The target is a polymerase beta nucleotidyltransferase domain-containing protein from Actinomycetota.

Target sequence: MILGLNYARGVAVSPADAAHRLRSAAVDGRLDALADVHSLSLVVMFGSASRGQPDARDLDIAVGARSRTGLDVVAVICALMDLVDSDRVDLLDLDRAGPVARQHALVPGEPLYEYRAGEFARQQMRASGQRLGTEWMRRLDLALMADHP

Starting minibinder sequence: SEEELEKAIKEAMEIIKKSAKGFKTDDPKKAKKLFHASAKSIFSLYQAAIEMGNKELVEELEDLFETLVEIYNSR

This is the structural model for those sequences.
Amino acid sequence: MILGLNYARGVAVSPADAAHRLRSAAVDGRLDALADVHSLSLVVMFGSASRGQPDARDLDIAVGARSRTGLDVVAVICALMDLVDSDRVDLLDLDRAGPVARQHALVPGEPLYEYRAGEFARQQMRASGQRLGTEWMRRLDLALMADHP
Amino acid sequence: SEEELEKAIKEAMEIIKKSAKGFKTDDPKKAKKLFHASAKSIFSLYQAAIEMGNKELVEELEDLFETLVEIYNSR
Repeated sequence: MILGLNYARGVAVSPADAAHRLRSAAVDGRLDALADVHSLSLVVMFGSASRGQPDARDLDIAVGARSRTGLDVVAVICALMDLVDSDRVDLLDLDRAGPVARQHALVPGEPLYEYRAGEFARQQMRASGQRLGTEWMRRLDLALMADHP
Repeated sequence: SEEELEKAIKEAMEIIKKSAKGFKTDDPKKAKKLFHASAKSIFSLYQAAIEMGNKELVEELEDLFETLVEIYNSR
């Protein structure tokens, strides 16, 4: 055996177990340190793994950047995979995601890190407002479709 | 709907009032936990306002949420 079981070679970490590891990292400051290194404004866990479903395929993590220069997405996902000891991580960049994906992540999501107080709730409201802002357009589209036999 | 607006505003104001009192703790972890719980409660009212299509209530709840943030940051 290699130096110890902690290195996890040959150990499959389920997405649900990875979710627990991410929560632990949020509590003990490792996630805060990761967020500082990568200039993250928000880290949100969502999807079936976050709800503890044993057949989840991936751990879904949504992130936001502190600045308009954006994220090094490859560096961030690699750091998160190392943090939770799993390559089954699906990363959503909140600053590039569409309104449906943002809403799916933010409304039911579990916030694990905020750079400033209220960031998560602001993002939740923004995602809901983006949907409200397009609602008249959807109603118009449906009305036009109904007029075409 | 005016009755629904007044009730929701009153509920949000009570959340803020209780939070302002609770933010005066010496324990920053307790204050942060209370802030998250309070923000979640206000967001639930916000979602209901969106679903009703009540734009006035949506705007009022946004303003009340920013009041909660200001009180928390000022503690």

All structures and binding outcomes described here are computational predictions, and none has been measured.

The V69Y/N73I variant ranks lower than the starting design. Both substitutions lie in the binder's third helix, where a small hydrophobic side chain becomes aromatic and a polar one becomes hydrophobic. Neither design is placed reliably on the target, so contacts cannot explain the difference. The starting design remains the template.

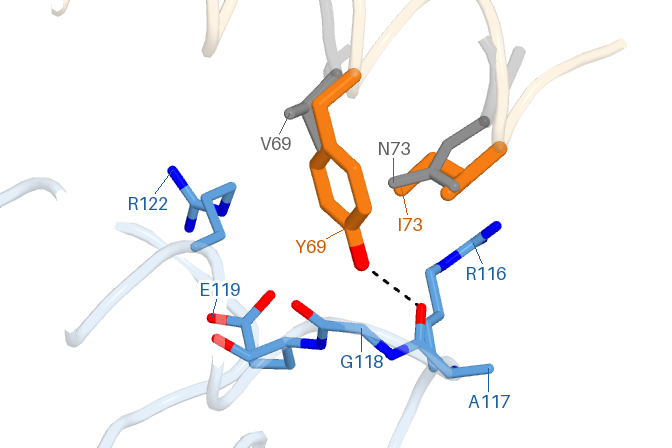
V69Y/N73I near target Arg116, Ala117, Gly118, Glu119 and Arg122, with the old binder laid onto the new pose; old side chains are gray, new ones orange and target residues blue. In every panel, a dashed line is a polar contact in that particular model; a bond that most other predictions lack is treated as absent in the text.

With V58A/F65I, also in the third helix, the design ranks higher and acquires a defined binding mode. Binder Ile65 rests against target Met125, a natural pairing of nonpolar side chains. Ala58 has no consistent partner on the target, although a smaller residue there might alter how the binder's own helices fit together. The gain cannot be assigned to either substitution alone, and both enter the template.

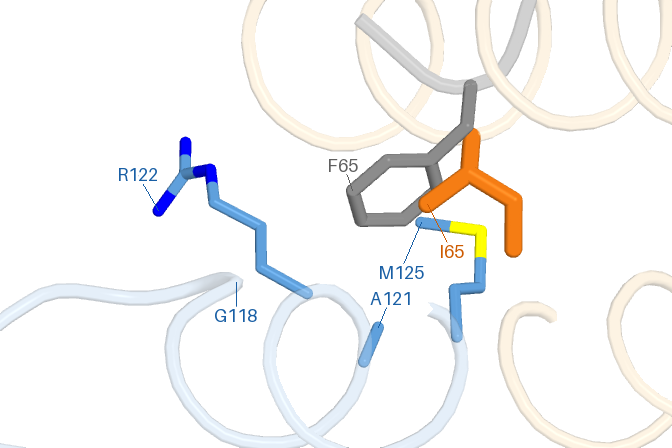
F65I with target Gly118, Ala121, Arg122 and Met125.

I65W/E66Q ranks far lower, and the model can no longer place the binder with confidence. In the template, Ile65 meets target Met125 while its neighbor Glu66 forms a salt bridge with target Arg122. Tryptophan may be too bulky for the first site, and glutamine keeps the shape of glutamate but lacks the charge that complements arginine. Either could account for the decline, and neither is kept.

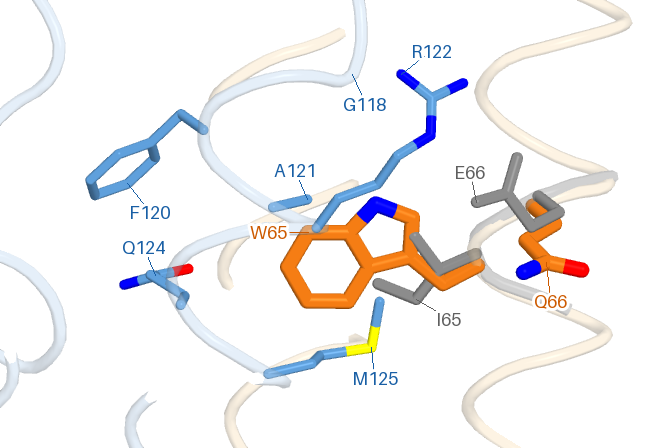
I65W/E66Q laid onto the earlier design's pose, with target Gly118, Phe120, Ala121, Arg122, Gln124 and Met125.

The K29D/F43S variant, altered in the second helix, also ranks far below the template and has no dependable binding mode. Binder Lys29 only grazes target Val27, whereas Phe43 lies against target Val107, Gln124, Met125 and Ser128. A small, polar serine cannot cover the surface that the ring occupies. This is the likelier cause, though the charge reversal at position 29 may contribute.

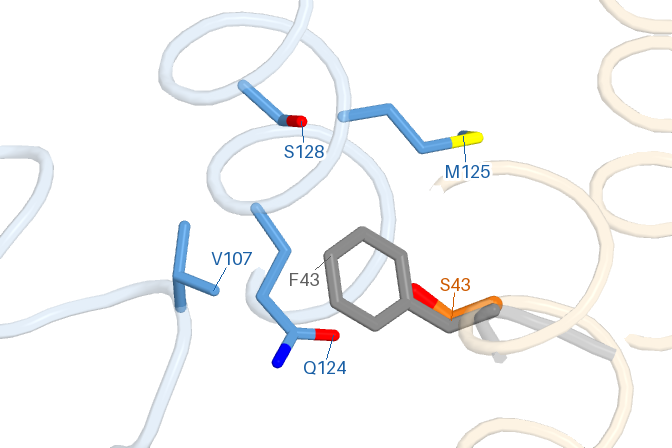
F43S laid onto the earlier design's pose, with target Val107, Gln124, Met125 and Ser128.

Y46V/I65Y ranks far lower and leaves the binder's placement uncertain. Both positions face target Met125 in the template. Tyr46, in the second helix, leans on that residue and hydrogen-bonds to its backbone, but valine is much shorter and has no hydroxyl. Tyrosine at position 65 meanwhile brings a larger, polar-tipped side chain to a nonpolar contact. The two effects cannot be separated, and the template stands.

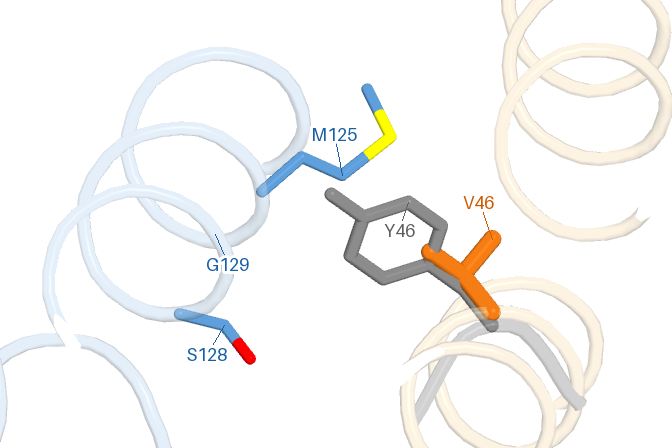
Y46V laid onto the earlier design's pose, with target Met125, Ser128 and Gly129.

For Y46L/I50L, the ranking is essentially unchanged. Leu46 keeps the contact with target Met125 but gives up the hydrogen bond. As the binder shifts, position 50, further along the second helix, trades target Leu132 for Gln130, and binder Phe43 loses touch with Met125. Elsewhere, binder Gln47 gains a hydrogen bond to target Ser128, binder Asp63 gains one to the backbone of target Gly133, and binder Glu62 meets Gln130. These gains plausibly offset the losses, which suggests that Tyr46 is replaceable in a rearranged interface. The variant is not adopted.

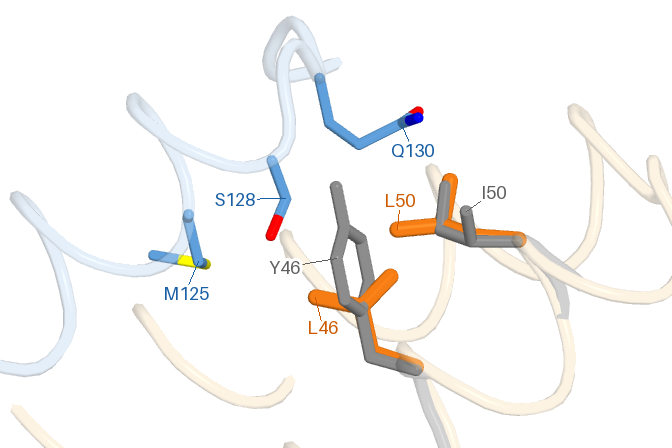
Y46L/I50L with target Met125, Ser128 and Gln130, the old binder laid onto the new pose.

F43Y/I50R ranks far below the template, with no trustworthy model of the complex. Tyrosine retains the ring of Phe43 but adds a hydroxyl, which may find neither room nor a partner near target Val107 and Met125. Arginine puts a charge where binder Ile50 makes a hydrophobic contact with target Leu132. Both introduce polarity at nonpolar contacts, so the result does not show whether Tyr43 alone would be tolerated.

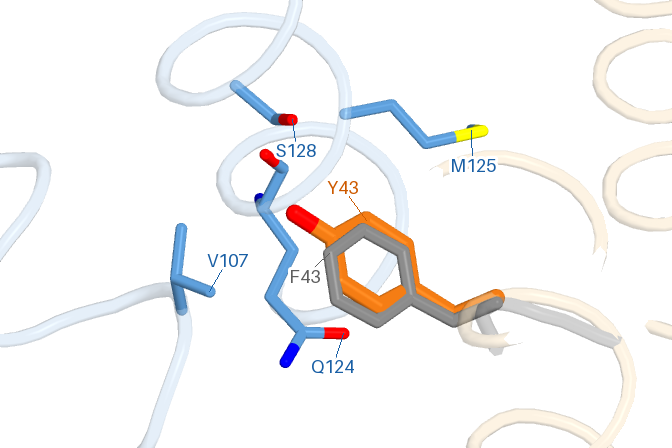
F43Y laid onto the earlier design's pose, with target Val107, Gln124, Met125 and Ser128.

The F43Q/Y72H variant likewise ranks far lower and loses its defined placement. Glutamine offers a flexible, polar chain in place of the flat face of Phe43. Near the end of the third helix, histidine presents a smaller, more polar ring where Tyr72 rests on target Ala117. Poorer nonpolar packing at one or both sites is a reasonable inference, and the template is retained.

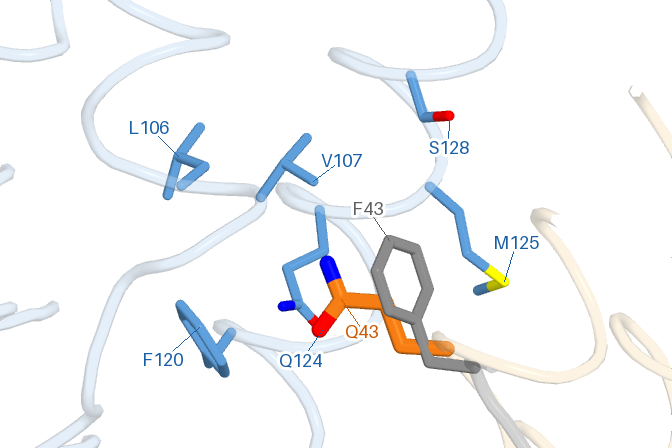
F43Q laid onto the earlier design's pose, with target Leu106, Val107, Phe120, Gln124, Met125 and Ser128.

L5K/I65F ranks higher and becomes the template. Where Ile65 reaches only Met125, the restored Phe65 spreads across target Gly118, Ala121, Arg122 and Met125. The small glycine and alanine leave a shallow surface well suited to a ring, which probably outweighs the loss of binder His36's packing against target Pro111 and Glu114 and its hydrogen bond to the latter. Position 5, in the first helix, has no stable target contact before or after. Phe65 cannot be the whole explanation, however, because the starting design also has it. Ala58, Lys5 or both appear to help it engage.

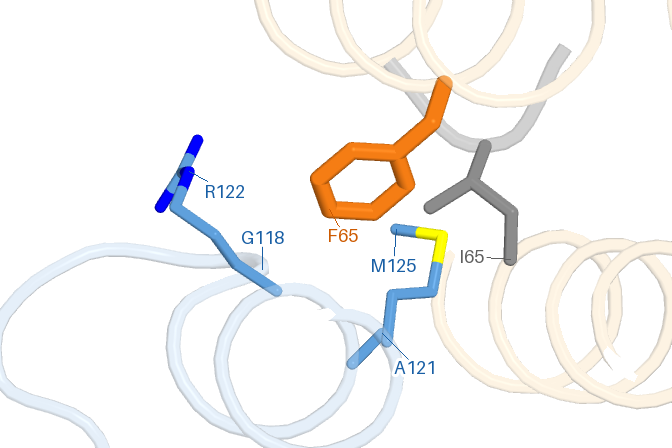
I65F with target Gly118, Ala121, Arg122 and Met125.

H36E/E62I also ranks higher, and both substitutions are carried forward. In the second helix, His36 by now only brushes target Glu114, and Glu36 places a like charge beside it, which would ordinarily be unfavorable. In the third helix, position 62 skims target Met125 as either glutamate or isoleucine. The binder shifts, and a nonpolar neighbor may suit the methionine better, but the contacts do not clearly explain the gain.

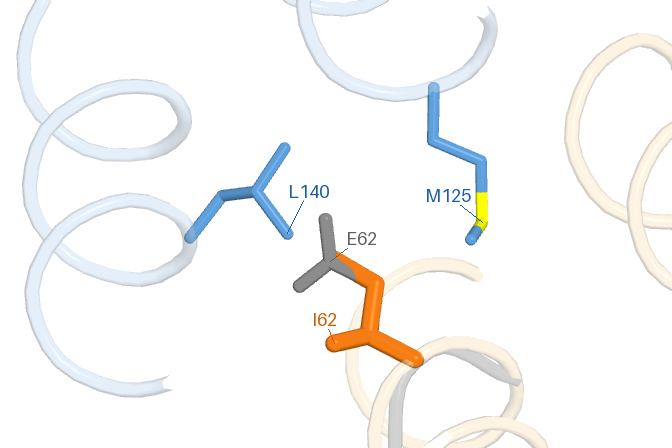
E62I with target Met125 and Leu140, the old binder laid onto the new pose.

The I50V/N73E variant ranks above the template and replaces it. Ile50 touches target Leu132 and Trp136, while the shorter Val50 keeps only Leu132. The binder shifts again, and its Lys55 also parts from Trp136. At the end of the third helix, Asn73 has no regular partner, whereas Glu73 lightly touches target Arg116 and Ala117. Attraction to the arginine might help, although no salt bridge is seen. Contact with Trp136 appears dispensable.

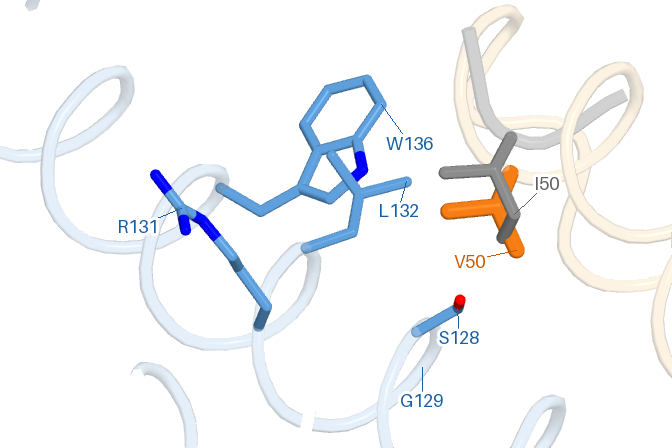
I50V with target Ser128, Gly129, Arg131, Leu132 and Trp136.

A39T/F65N ranks lower and is set aside. Position 39, in the second helix, makes only marginal contact with target Ala121 as either residue. The clearer change is at position 65, where asparagine still reaches target Met125 but leaves Gly118, Ala121 and Arg122. New packing of binder Phe43 against target Ser128, and of binder Glu73 against target Ala117, apparently does not make up for the missing ring.

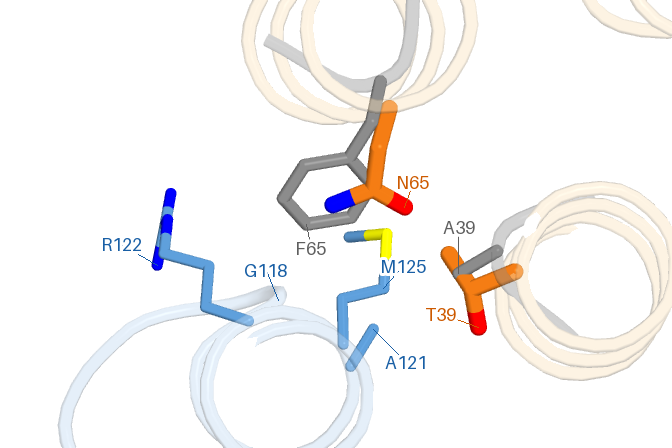
A39T/F65N with target Gly118, Ala121, Arg122 and Met125.

With F35L/F43L, the design ranks far lower, although both second-helix positions stay hydrophobic. Phe35 covers target Ala117 and Gly118, but Leu35 only just reaches Ala117. Leu43 keeps target Gln124 and loses Val107 and Met125. Binder Glu36 no longer sits close to target Glu114, yet this relief does not rescue the variant. Ring size and shape seem to matter beyond hydrophobicity, and both phenylalanines stay in the template.

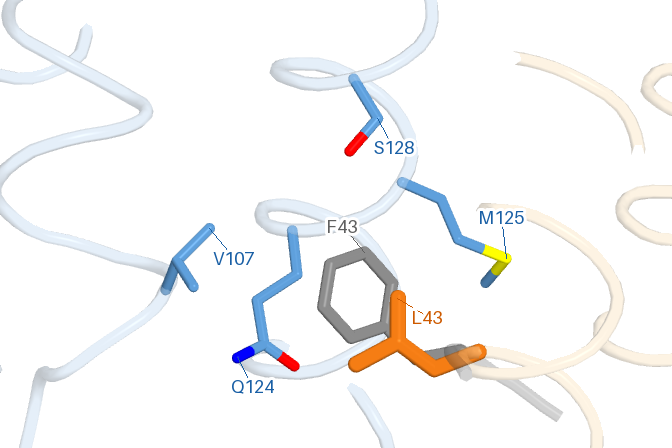
F43L with target Val107, Gln124, Met125 and Ser128.

F43L/Y72Q ranks far below the template as well. Here Leu43 holds target Gln124 and Met125 but again misses Val107, and Gln72 retains only a trace of the tyrosine's contact with target Ala117. In the shifted complex, binder Tyr46 leaves target Ser128, while binder Glu73 gains a hydrogen bond to the Ala117 backbone. The loss of Val107 in both Leu43 variants suggests that leucine cannot span this site, though each also removes another aromatic residue.

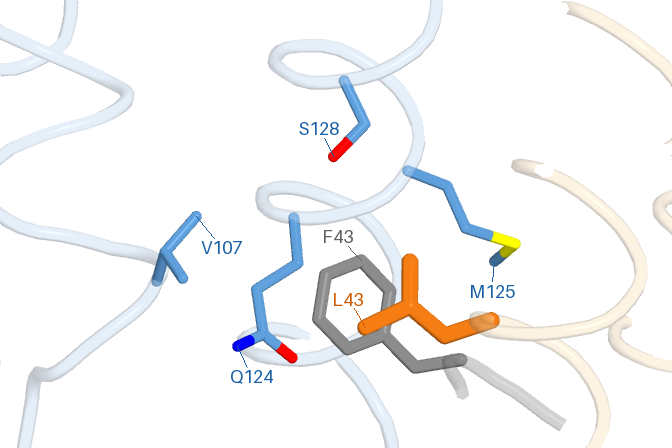
F43L with target Val107, Gln124, Met125 and Ser128.

The I42V/G53R variant ranks lower and is not kept. Shortening Ile42, in the second helix, removes a faint contact with target Met125. Gly53, in the loop that follows, has no steady partner, whereas Arg53 lies along target Leu132 and Trp136 and brings its positive charge near target Arg139. Repulsion, or the loss of glycine's backbone freedom in the loop, may outweigh the added packing.

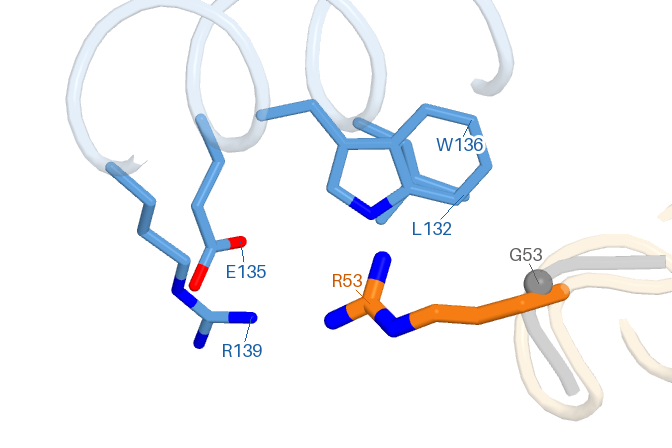
G53R with target Leu132, Glu135, Trp136 and Arg139.

M52K/F65G ranks far lower, and a reliable binding mode disappears. Binder Met52, at the end of the second helix, makes no lasting target contact. Glycine at position 65 removes the whole side chain that covers target Gly118, Ala121, Arg122 and Met125, and it also tends to destabilize helices. It is the more probable cause, although an indirect effect of Lys52 is not excluded.

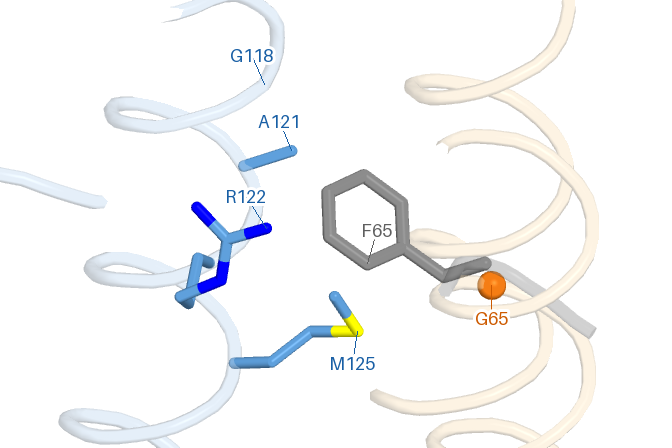
F65G laid onto the earlier design's pose, with target Gly118, Ala121, Arg122 and Met125.

The best design overall is therefore the template established by I50V/N73E. It differs from the start by L5K/H36E/I50V/V58A/E62I/N73E, ranks far higher, and has a confidently predicted interface.

Final sequence: SEEEKEKAIKEAMEIIKKSAKGFKTDDPKKAKKLFEASAKSIFSLYQAAVEMGNKELAEELIDLFETLVEIYESR

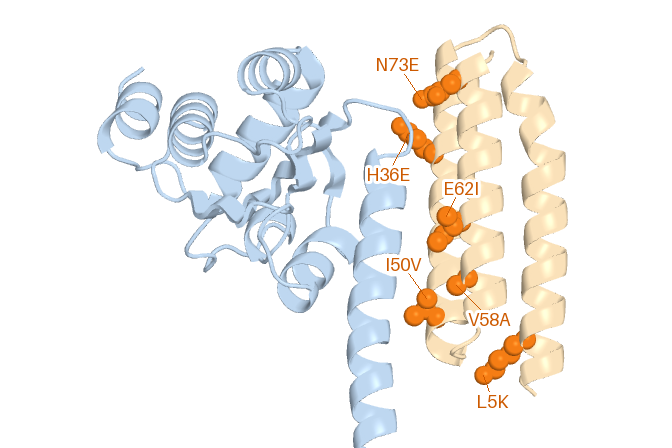
The whole final complex, with the target in pale blue, the binder in pale orange and side chains that differ from the start as orange spheres.

For this target, the predictions favor aromatic side chains on the binder's second and third helices, laid along the target helix around Met125 and the loop before it. Phe43 spans target Val107, Gln124 and Met125, and Phe65 covers target Gly118, Ala121, Arg122 and Met125. Phe35 and Tyr72 rest on the loop at target Ala117. Tyr46 adds packing and a hydrogen bond to the Met125 backbone, though leucine serves in a shifted complex. A modest aliphatic residue at position 50 suits target Leu132, and an acidic residue at position 66 complements target Arg122. Glu36 is tolerated beside target Glu114 but is not shown to help.

The predictions disfavor smaller or more polar replacements for Phe35, Phe43 and Tyr72, and glycine, asparagine, tyrosine or tryptophan at position 65. They also disfavor arginine at position 50, or at position 53 near target Arg139. Because every substitution is tested alongside another, these preferences are inferences, best supported at positions 43 and 65, where several variants agree.